The starting design is a 75-residue minibinder that lays three strands against its target, an HK97 gp10 family phage protein from Bacillales.

Target sequence: MSTEIDYSGLDRQFLELAARTKSGGKKAAKAGAQIVADKLKENTPYDPDTEKHLIDDVEISRVNDLGEYQVHFGKDTAWRSKFVNDGTINQPAQHFAEKTEAEARGEVTEEMQKVIEKELNGL

Starting binder sequence: MPLPFYFDLLFVFGPGPDDPDDPDDYDGYDPYQPHFDLSFDLDPDAARRARERRIRRYRRRGFRVDAYRFVVRLD

Structure prediction before any mutation:
Amino acid sequence: MSTEIDYSGLDRQFLELAARTKSGGKKAAKAGAQIVADKLKENTPYDPDTEKHLIDDVEISRVNDLGEYQVHFGKDTAWRSKFVNDGTINQPAQHFAEKTEAEARGEVTEEMQKVIEKELNGL
Amino acid sequence: MPLPFYFDLLFVFGPGPDDPDDPDDYDGYDPYQPHFDLSFDLDPDAARRARERRIRRYRRRGFRVDAYRFVVRLD
Repeated sequence: MSTEIDYSGLDRQFLELAARTKSGGKKAAKAGAQIVADKLKENTPYDPDTEKHLIDDVEISRVNDLGEYQVHFGKDTAWRSKFVNDGTINQPAQHFAEKTEAEARGEVTEEMQKVIEKELNGL
Repeated sequence: MPLPFYFDLLFVFGPGPDDPDDPDDYDGYDPYQPHFDLSFDLDPDAARRARERRIRRYRRRGFRVDAYRFVVRLD
């Protein structure tokens, strides 16, 4: 025989809070990915002599429904990006990906906090 | 009751060819070419284990990985 406490109402409240918390995390991850993508585009070298430019080929992919996102170049330019970033014996490394991380850290954190606060409204 | 969100940002670079003119070392297709993985978890131990698994998986394939973790807290 259960106690006088109605556990069904408490379980539903916890499930709803958990769902809203996960939704906030997913939305924040997507917003953070967008900031990284924007910074990557800003920091990626432009080569006017190519038909397909790295800066025009930055993409965001949703890896799964659990809030994992990937920022990357499209298939036509991705191979070139590692040579530009890391350099070769014939061209200097530009390290635009590392620059992107360094510049994005604060902005990503700030935006993600804002998105989470908006989603969880009233916490 | 502040809830910390543990975000991982992984910078992943495919194996660099020693010589870009050697096509056998680089075939022009690499699904893990330079990219950024962004993910989150609410449990710090799960976040750490997931990050460690991803790094190990990439490194087994010869990729270089730099990892950066954000922690976001509500007020």

The binder's second strand pairs with a target strand, with backbone hydrogen bonds from F36 and L38 to target V71 and Y69. Its first and third strands rest mostly hydrophobic side chains on the target's helices, and a long loop reaches the region around target K82 and F83. All structures and binding outcomes here are computed predictions, not measurements.

Each mutant is built on, and compared with, the best design so far, called the template. Residues belong to the binder unless labelled as the target's.

## Mutant 1: F7R and L74F

F7, on the first strand, sits against target A28, A29, M112 and I116. L74, on the third, touches target I116, E117 and L120. F7R with L74F: a far worse predicted binder, so the template stays.

The mutant cannot be placed on the target with confidence, leaving no new contacts to inspect. Putting a charged arginine into a hydrophobic patch is a plausible cause, though L74F may contribute.

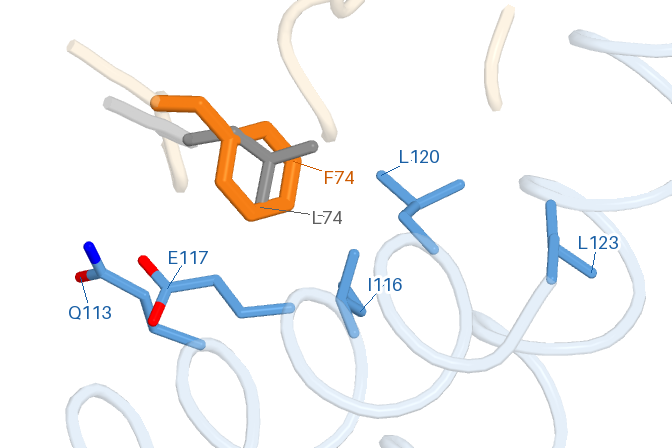
L74F beside target I116, E117 and L120, with the old side chain in gray, the new one in orange and target residues in blue. Dashes in these pictures mark polar contacts in a single prediction; the text counts only contacts that most of the models share.

## Mutant 2: F13H

F13 lies on the first strand, its ring against target A97 and E98. The F13H variant's engagement with the target is predicted to fade, and the substitution is dropped.

Histidine finds no lasting contact, although Y58 gains a hydrogen bond to target Q70. The smaller, more polar ring probably covers this stretch of helix less well.

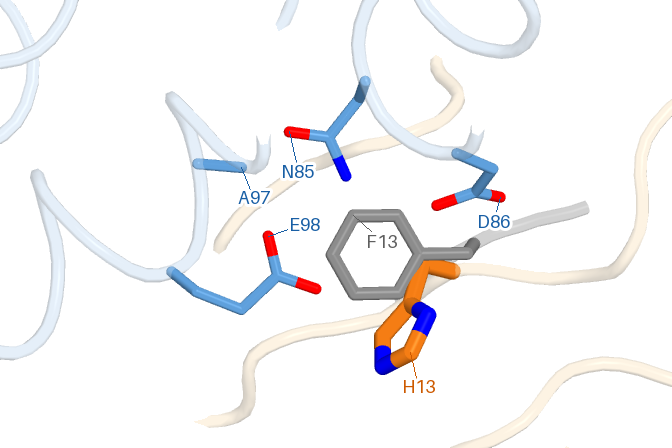
F13H with target N85, D86, A97 and E98.

## Mutant 3: F13Y and D66R

F13Y adds a hydroxyl to the ring that touches target A97 and E98, while D66R reverses the charge of a third-strand residue with no stable partner. Here's the takeaway for this pair: predicted binding improves, and the mutant becomes the template.

Y13 keeps the old packing and adds hydrogen bonds to target E101 and the backbone of target A97. R66 forms a salt bridge with the same glutamate. Elsewhere, F40 trades packing against target G67 for a backbone hydrogen bond. A hydrogen-bond donor and a positive charge should both suit this acidic spot, so neither can take sole credit.

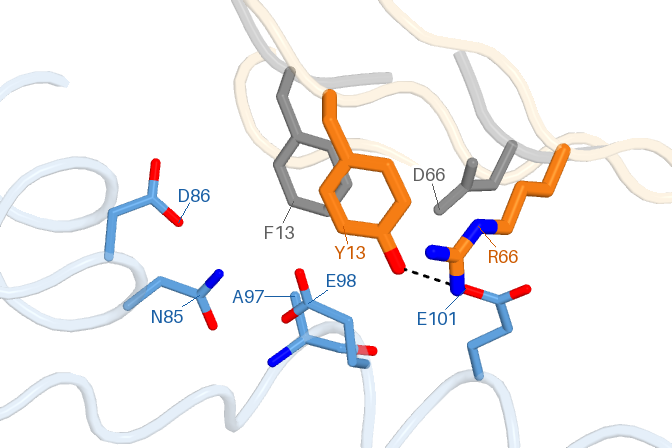
F13Y and D66R with target A97, E98 and E101.

## Mutant 4: F7E and V72P

In this template, F7 touches target A28, A29 and M112, and V72 on the third strand meets target Q113 and I116. F7E with V72P: a much worse binder by prediction, and neither is kept.

E7 retains only target M112, and P72 only target I116. Nearby F5 and L38 also lose some packing. Glutamate is costly to bury, and proline lacks the backbone NH that strands use for pairing, so either could be responsible.

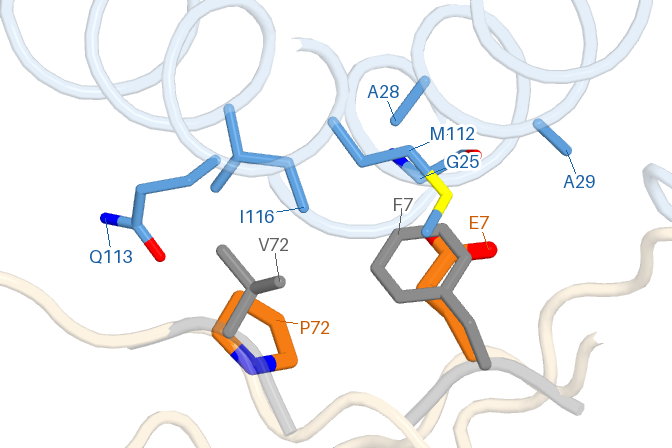
F7E and V72P with target A28, A29, M112, Q113 and I116.

## Mutant 5: Y29F

Y29, in the long loop, leans on target K75 and hydrogen-bonds to its backbone. The Y29F variant's modelled engagement with the target intensifies, making it the new template.

F29 has no persistent target contact, while L9 picks up target V36. Removing the hydroxyl may let the binder settle differently, but the local contacts do not explain the gain.

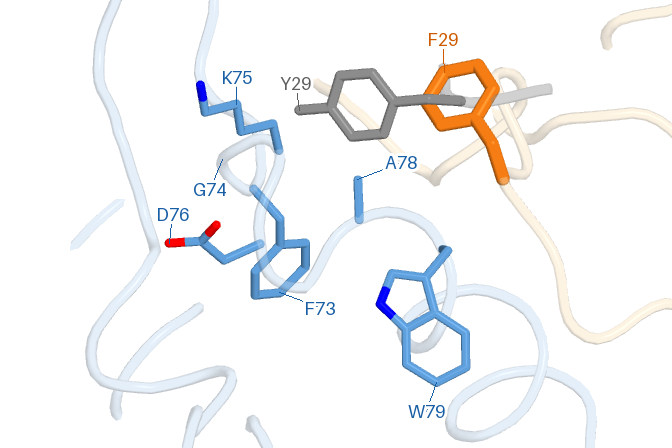
Y29F with target G74, K75, D76 and W79.

## Mutant 6: G14P and A50R

Neither G14, in the loop just past the first strand, nor A50, in the helix, holds a contact with the target. The takeaway for G14P with A50R: computed binding improves, and both join the template.

P14 rests against target K82, while R50 only grazes target E68. Y26 gains target W79, and the Y13 hydrogen bond to the target A97 backbone, which comes and goes between models, reappears. Proline may stiffen the loop and arginine may add a weak attraction, but their shares cannot be separated.

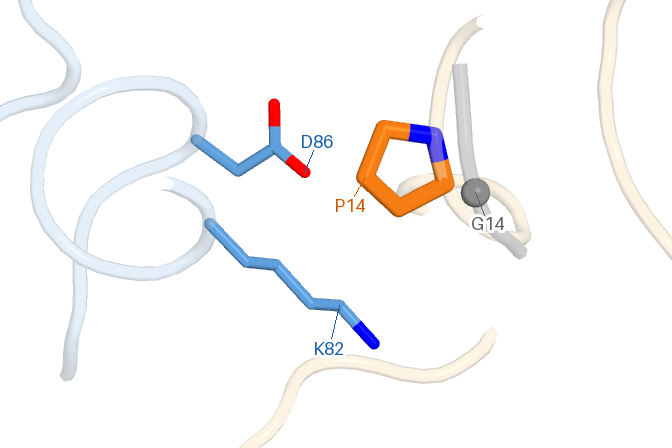
G14P with target K82 and D86.

## Mutant 7: Y26W and Q33D

Both positions are in the long loop. Y26 touches target W79 and F83, while Q33 lies against target H72, F73 and A78 and hydrogen-bonds to the target F73 backbone. Y26W with Q33D: a worse predicted binder, so the template stands.

W26 leaves target W79 and spans target F83, G87 and T88. D33 keeps the hydrogen bond but packs only against target A78. The shifted ring or the shorter, charged side chain may loosen the loop's fit.

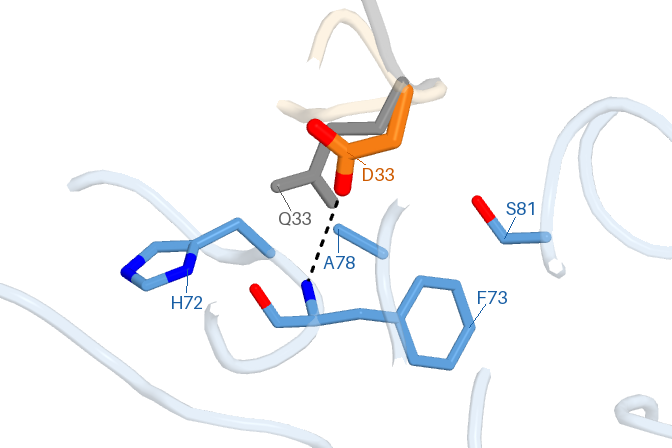
Q33D with target H72, F73, A78 and S81.

## Mutant 8: Q33E and F40L

Q33E puts a charge on the residue touching target H72, F73 and A78. F40L removes a second-strand ring lying across target K22, G25 and K26. This variant's engagement is expected to fade sharply, and it is set aside.

E33 keeps only target A78 and loses its hydrogen bond. L40 holds the backbone bond to target G67 but no longer reaches target K22. Glycine leaves a shallow hollow on a helix, which a flat ring probably covers better than leucine, although the losses at position 33 could matter as much.

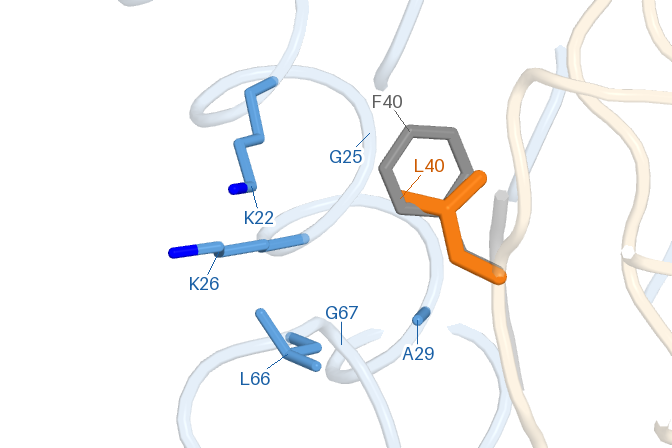
F40L with target K22, G25, K26 and G67.

## Mutant 9: L38F and R48L

L38, on the second strand, nestles against target A29, G32, A33 and M112. R48, in the helix, has no regular target partner. Here's the takeaway for L38F with R48L: predicted binding deteriorates, and the template is unchanged.

F38 preserves the strand pairing and gains target V36, but loses target A29 and M112. The ring may be too bulky for leucine's niche, though an indirect effect of R48L remains possible.

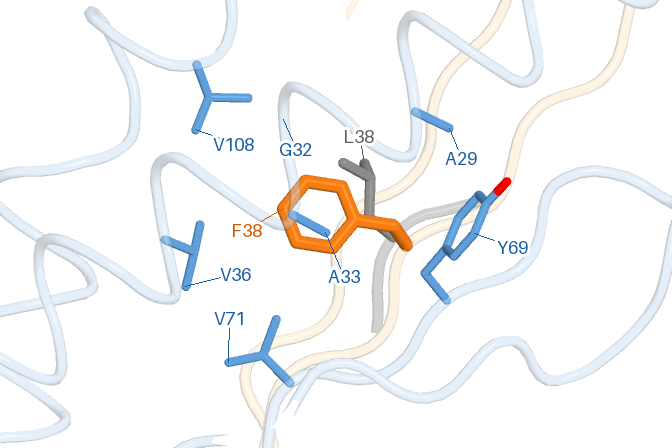
L38F with target A29, G32, A33, V36 and Y69.

## Mutant 10: F7E and Q33D

Acids replace F7, which touches target A28, A29, M112 and I116, and Q33, which touches target H72, F73 and A78. F7E with Q33D: a far worse binder in the prediction, and both are discarded.

No reliable bound arrangement emerges. Both mutants containing F7E fall steeply, which suggests that the hydrophobic patch resists charge, but neither tests that substitution alone.

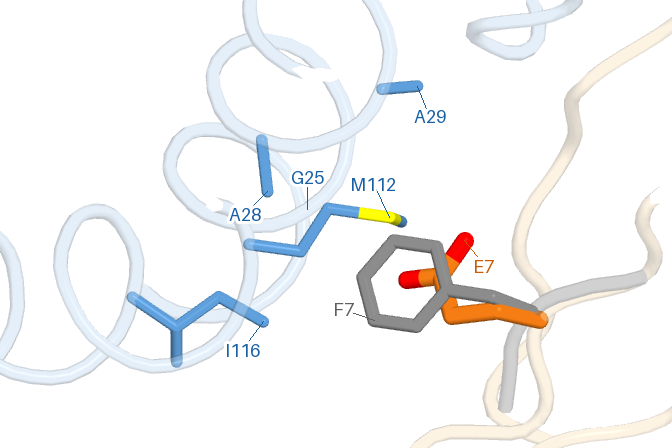
F7E with target A28, A29, M112 and I116.

## Mutant 11: F36M

F36, on the second strand, fits among target V36, L40, V71 and A97. The F36M variant's predicted engagement remains about steady, and the template keeps phenylalanine.

M36 loses target A97 but retains the other partners and the backbone bond to target V71. Flexible, hydrophobic methionine seems able to fill much the same space.

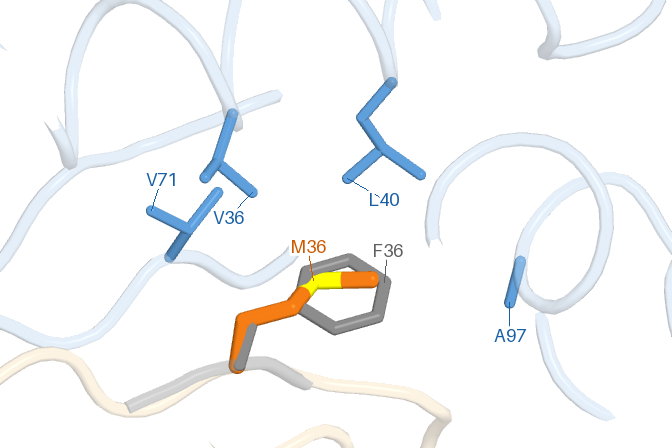
F36M with target V36, L40, V71 and A97.

## Mutant 12: Y13W and R50V

Y13 packs against target A97 and E98 and hydrogen-bonds to target A97 and E101, while R50 just brushes target E68. The takeaway for Y13W with R50V: modelled binding deteriorates, so neither is carried forward.

W13 touches and hydrogen-bonds to target E98 alone, and V50 makes no sustained contact. Like histidine, tryptophan loses target A97, hinting that a single six-membered ring fits best. Losing the charge at position 50 may also count.

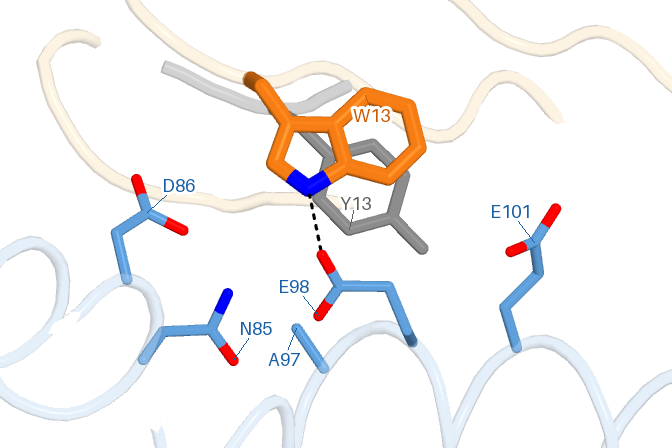
Y13W with target A97, E98 and E101.

## Mutant 13: Y68E

Y68, on the third strand, packs against and hydrogen-bonds to target E101 and R105. Y68E: essentially no change in predicted binding, and tyrosine stays.

E68 gives up target E101 but forms a salt bridge with target R105. The new charge pair plausibly offsets the lost contacts.

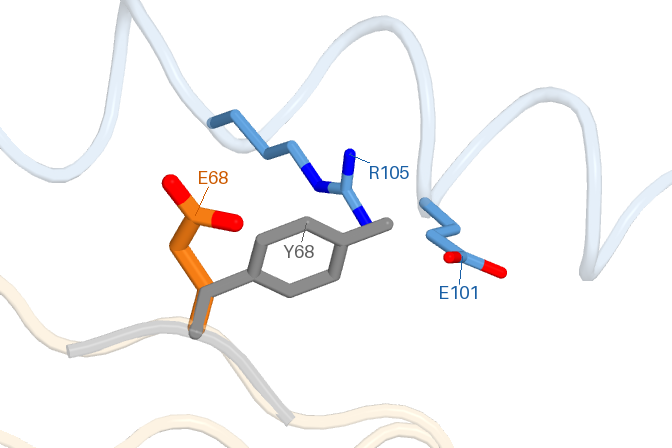
Y68E with target E101 and R105.

## Mutant 14: V72R

V72 sits against target Q113 and I116. The V72R variant's computed engagement with the target fades, so the template retains valine.

R72 touches target T109 and Q113 and hydrogen-bonds to the threonine, but loses target I116. That polar bond probably fails to repay the loss of a compact, strand-favoring hydrophobic residue.

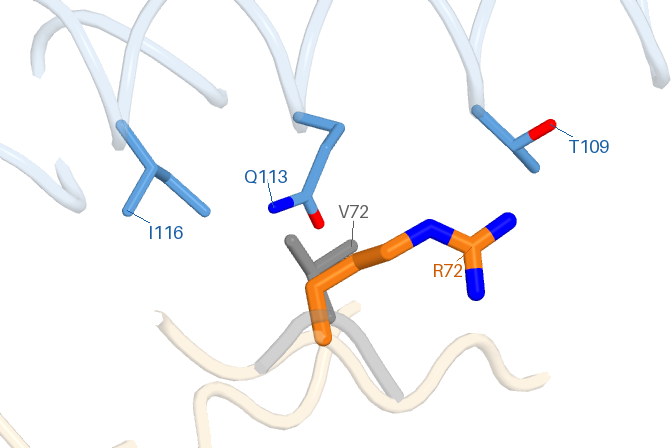
V72R with target T109, Q113 and I116.

## Mutant 15: F40I and L42M

F40 covers target K22, G25 and K26 and makes a backbone hydrogen bond to target G67. L42, in the following loop, touches target T21. Here's the takeaway for F40I with L42M: binding is expected to deteriorate, and the pair is not kept.

M42 still touches target T21. I40 now lies against target G25, A29 and G67, losing both lysines and the backbone bond. As with leucine, the aliphatic side chain seems a poor stand-in for the ring, though neither is tested alone.

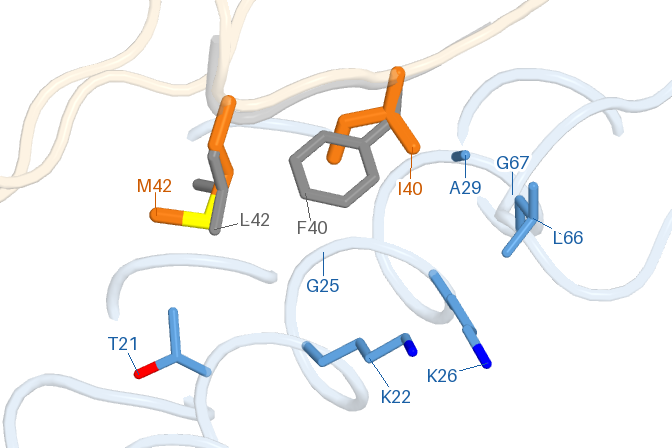
F40I and L42M with target T21, K22, G25, K26 and G67.

## Mutant 16: F7L

This substitution keeps position 7 hydrophobic but removes the ring that spans target A28, A29, M112 and I116. F7L: a far worse predicted binder, leaving the template as it is.

L7 reaches only target M112. Hydrophobicity alone is apparently not enough, and the site seems to need a side chain large enough to bridge the two target helices.

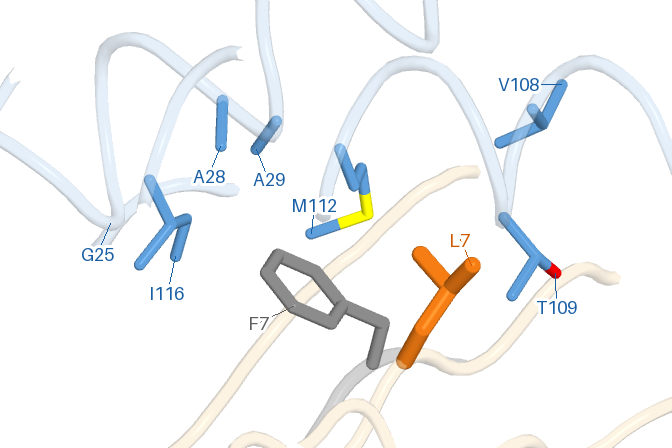
F7L with target A28, A29, M112 and I116.

## The resulting design

The best design overall is mutant 6, which carries F13Y, G14P, Y29F, A50R and D66R. It is predicted to bind far better than the start, with a confidently modelled interface.

Final binder sequence: MPLPFYFDLLFVYPPGPDDPDDPDDYDGFDPYQPHFDLSFDLDPDAARRRRERRIRRYRRRGFRVRAYRFVVRLD

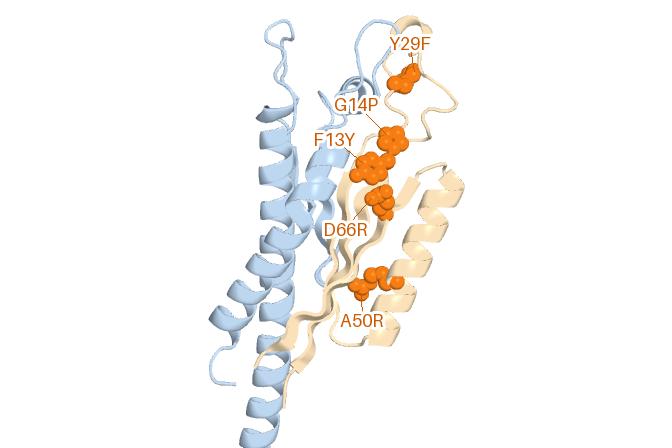
The whole final complex, with the target in pale blue, the binder in pale orange and side chains that differ from the start as orange spheres.

## What this target wants

The predictions favor a strand that pairs with target V71, Y69 and G67 through binder positions 36, 38 and 40, surrounded by closely fitting hydrophobic side chains. The clearest preference is phenylalanine at 7, where even leucine is very costly. Valine beats arginine at 72, and position 36 accepts phenylalanine or methionine. Paired substitutions suggest keeping leucine at 38 and phenylalanine at 40. F5, L9, F70 and L74 complete the modelled hydrophobic face.

Around target E101, the predictions favor tyrosine at 13 together with arginine at 66, while position 68 can meet target R105 with tyrosine or glutamate. In the loop they favor phenylalanine at 29 and, less certainly, glutamine at 33 and proline at 14, the latter tested only alongside arginine at 50 in the helix.

The substitutions to avoid, by these predictions, are a smaller side chain at 7, histidine at 13 and arginine at 72. The double mutants also argue against charge at 7, tryptophan at 13, acids at 33, extra bulk at 38, losing the ring at 40 and proline at 72.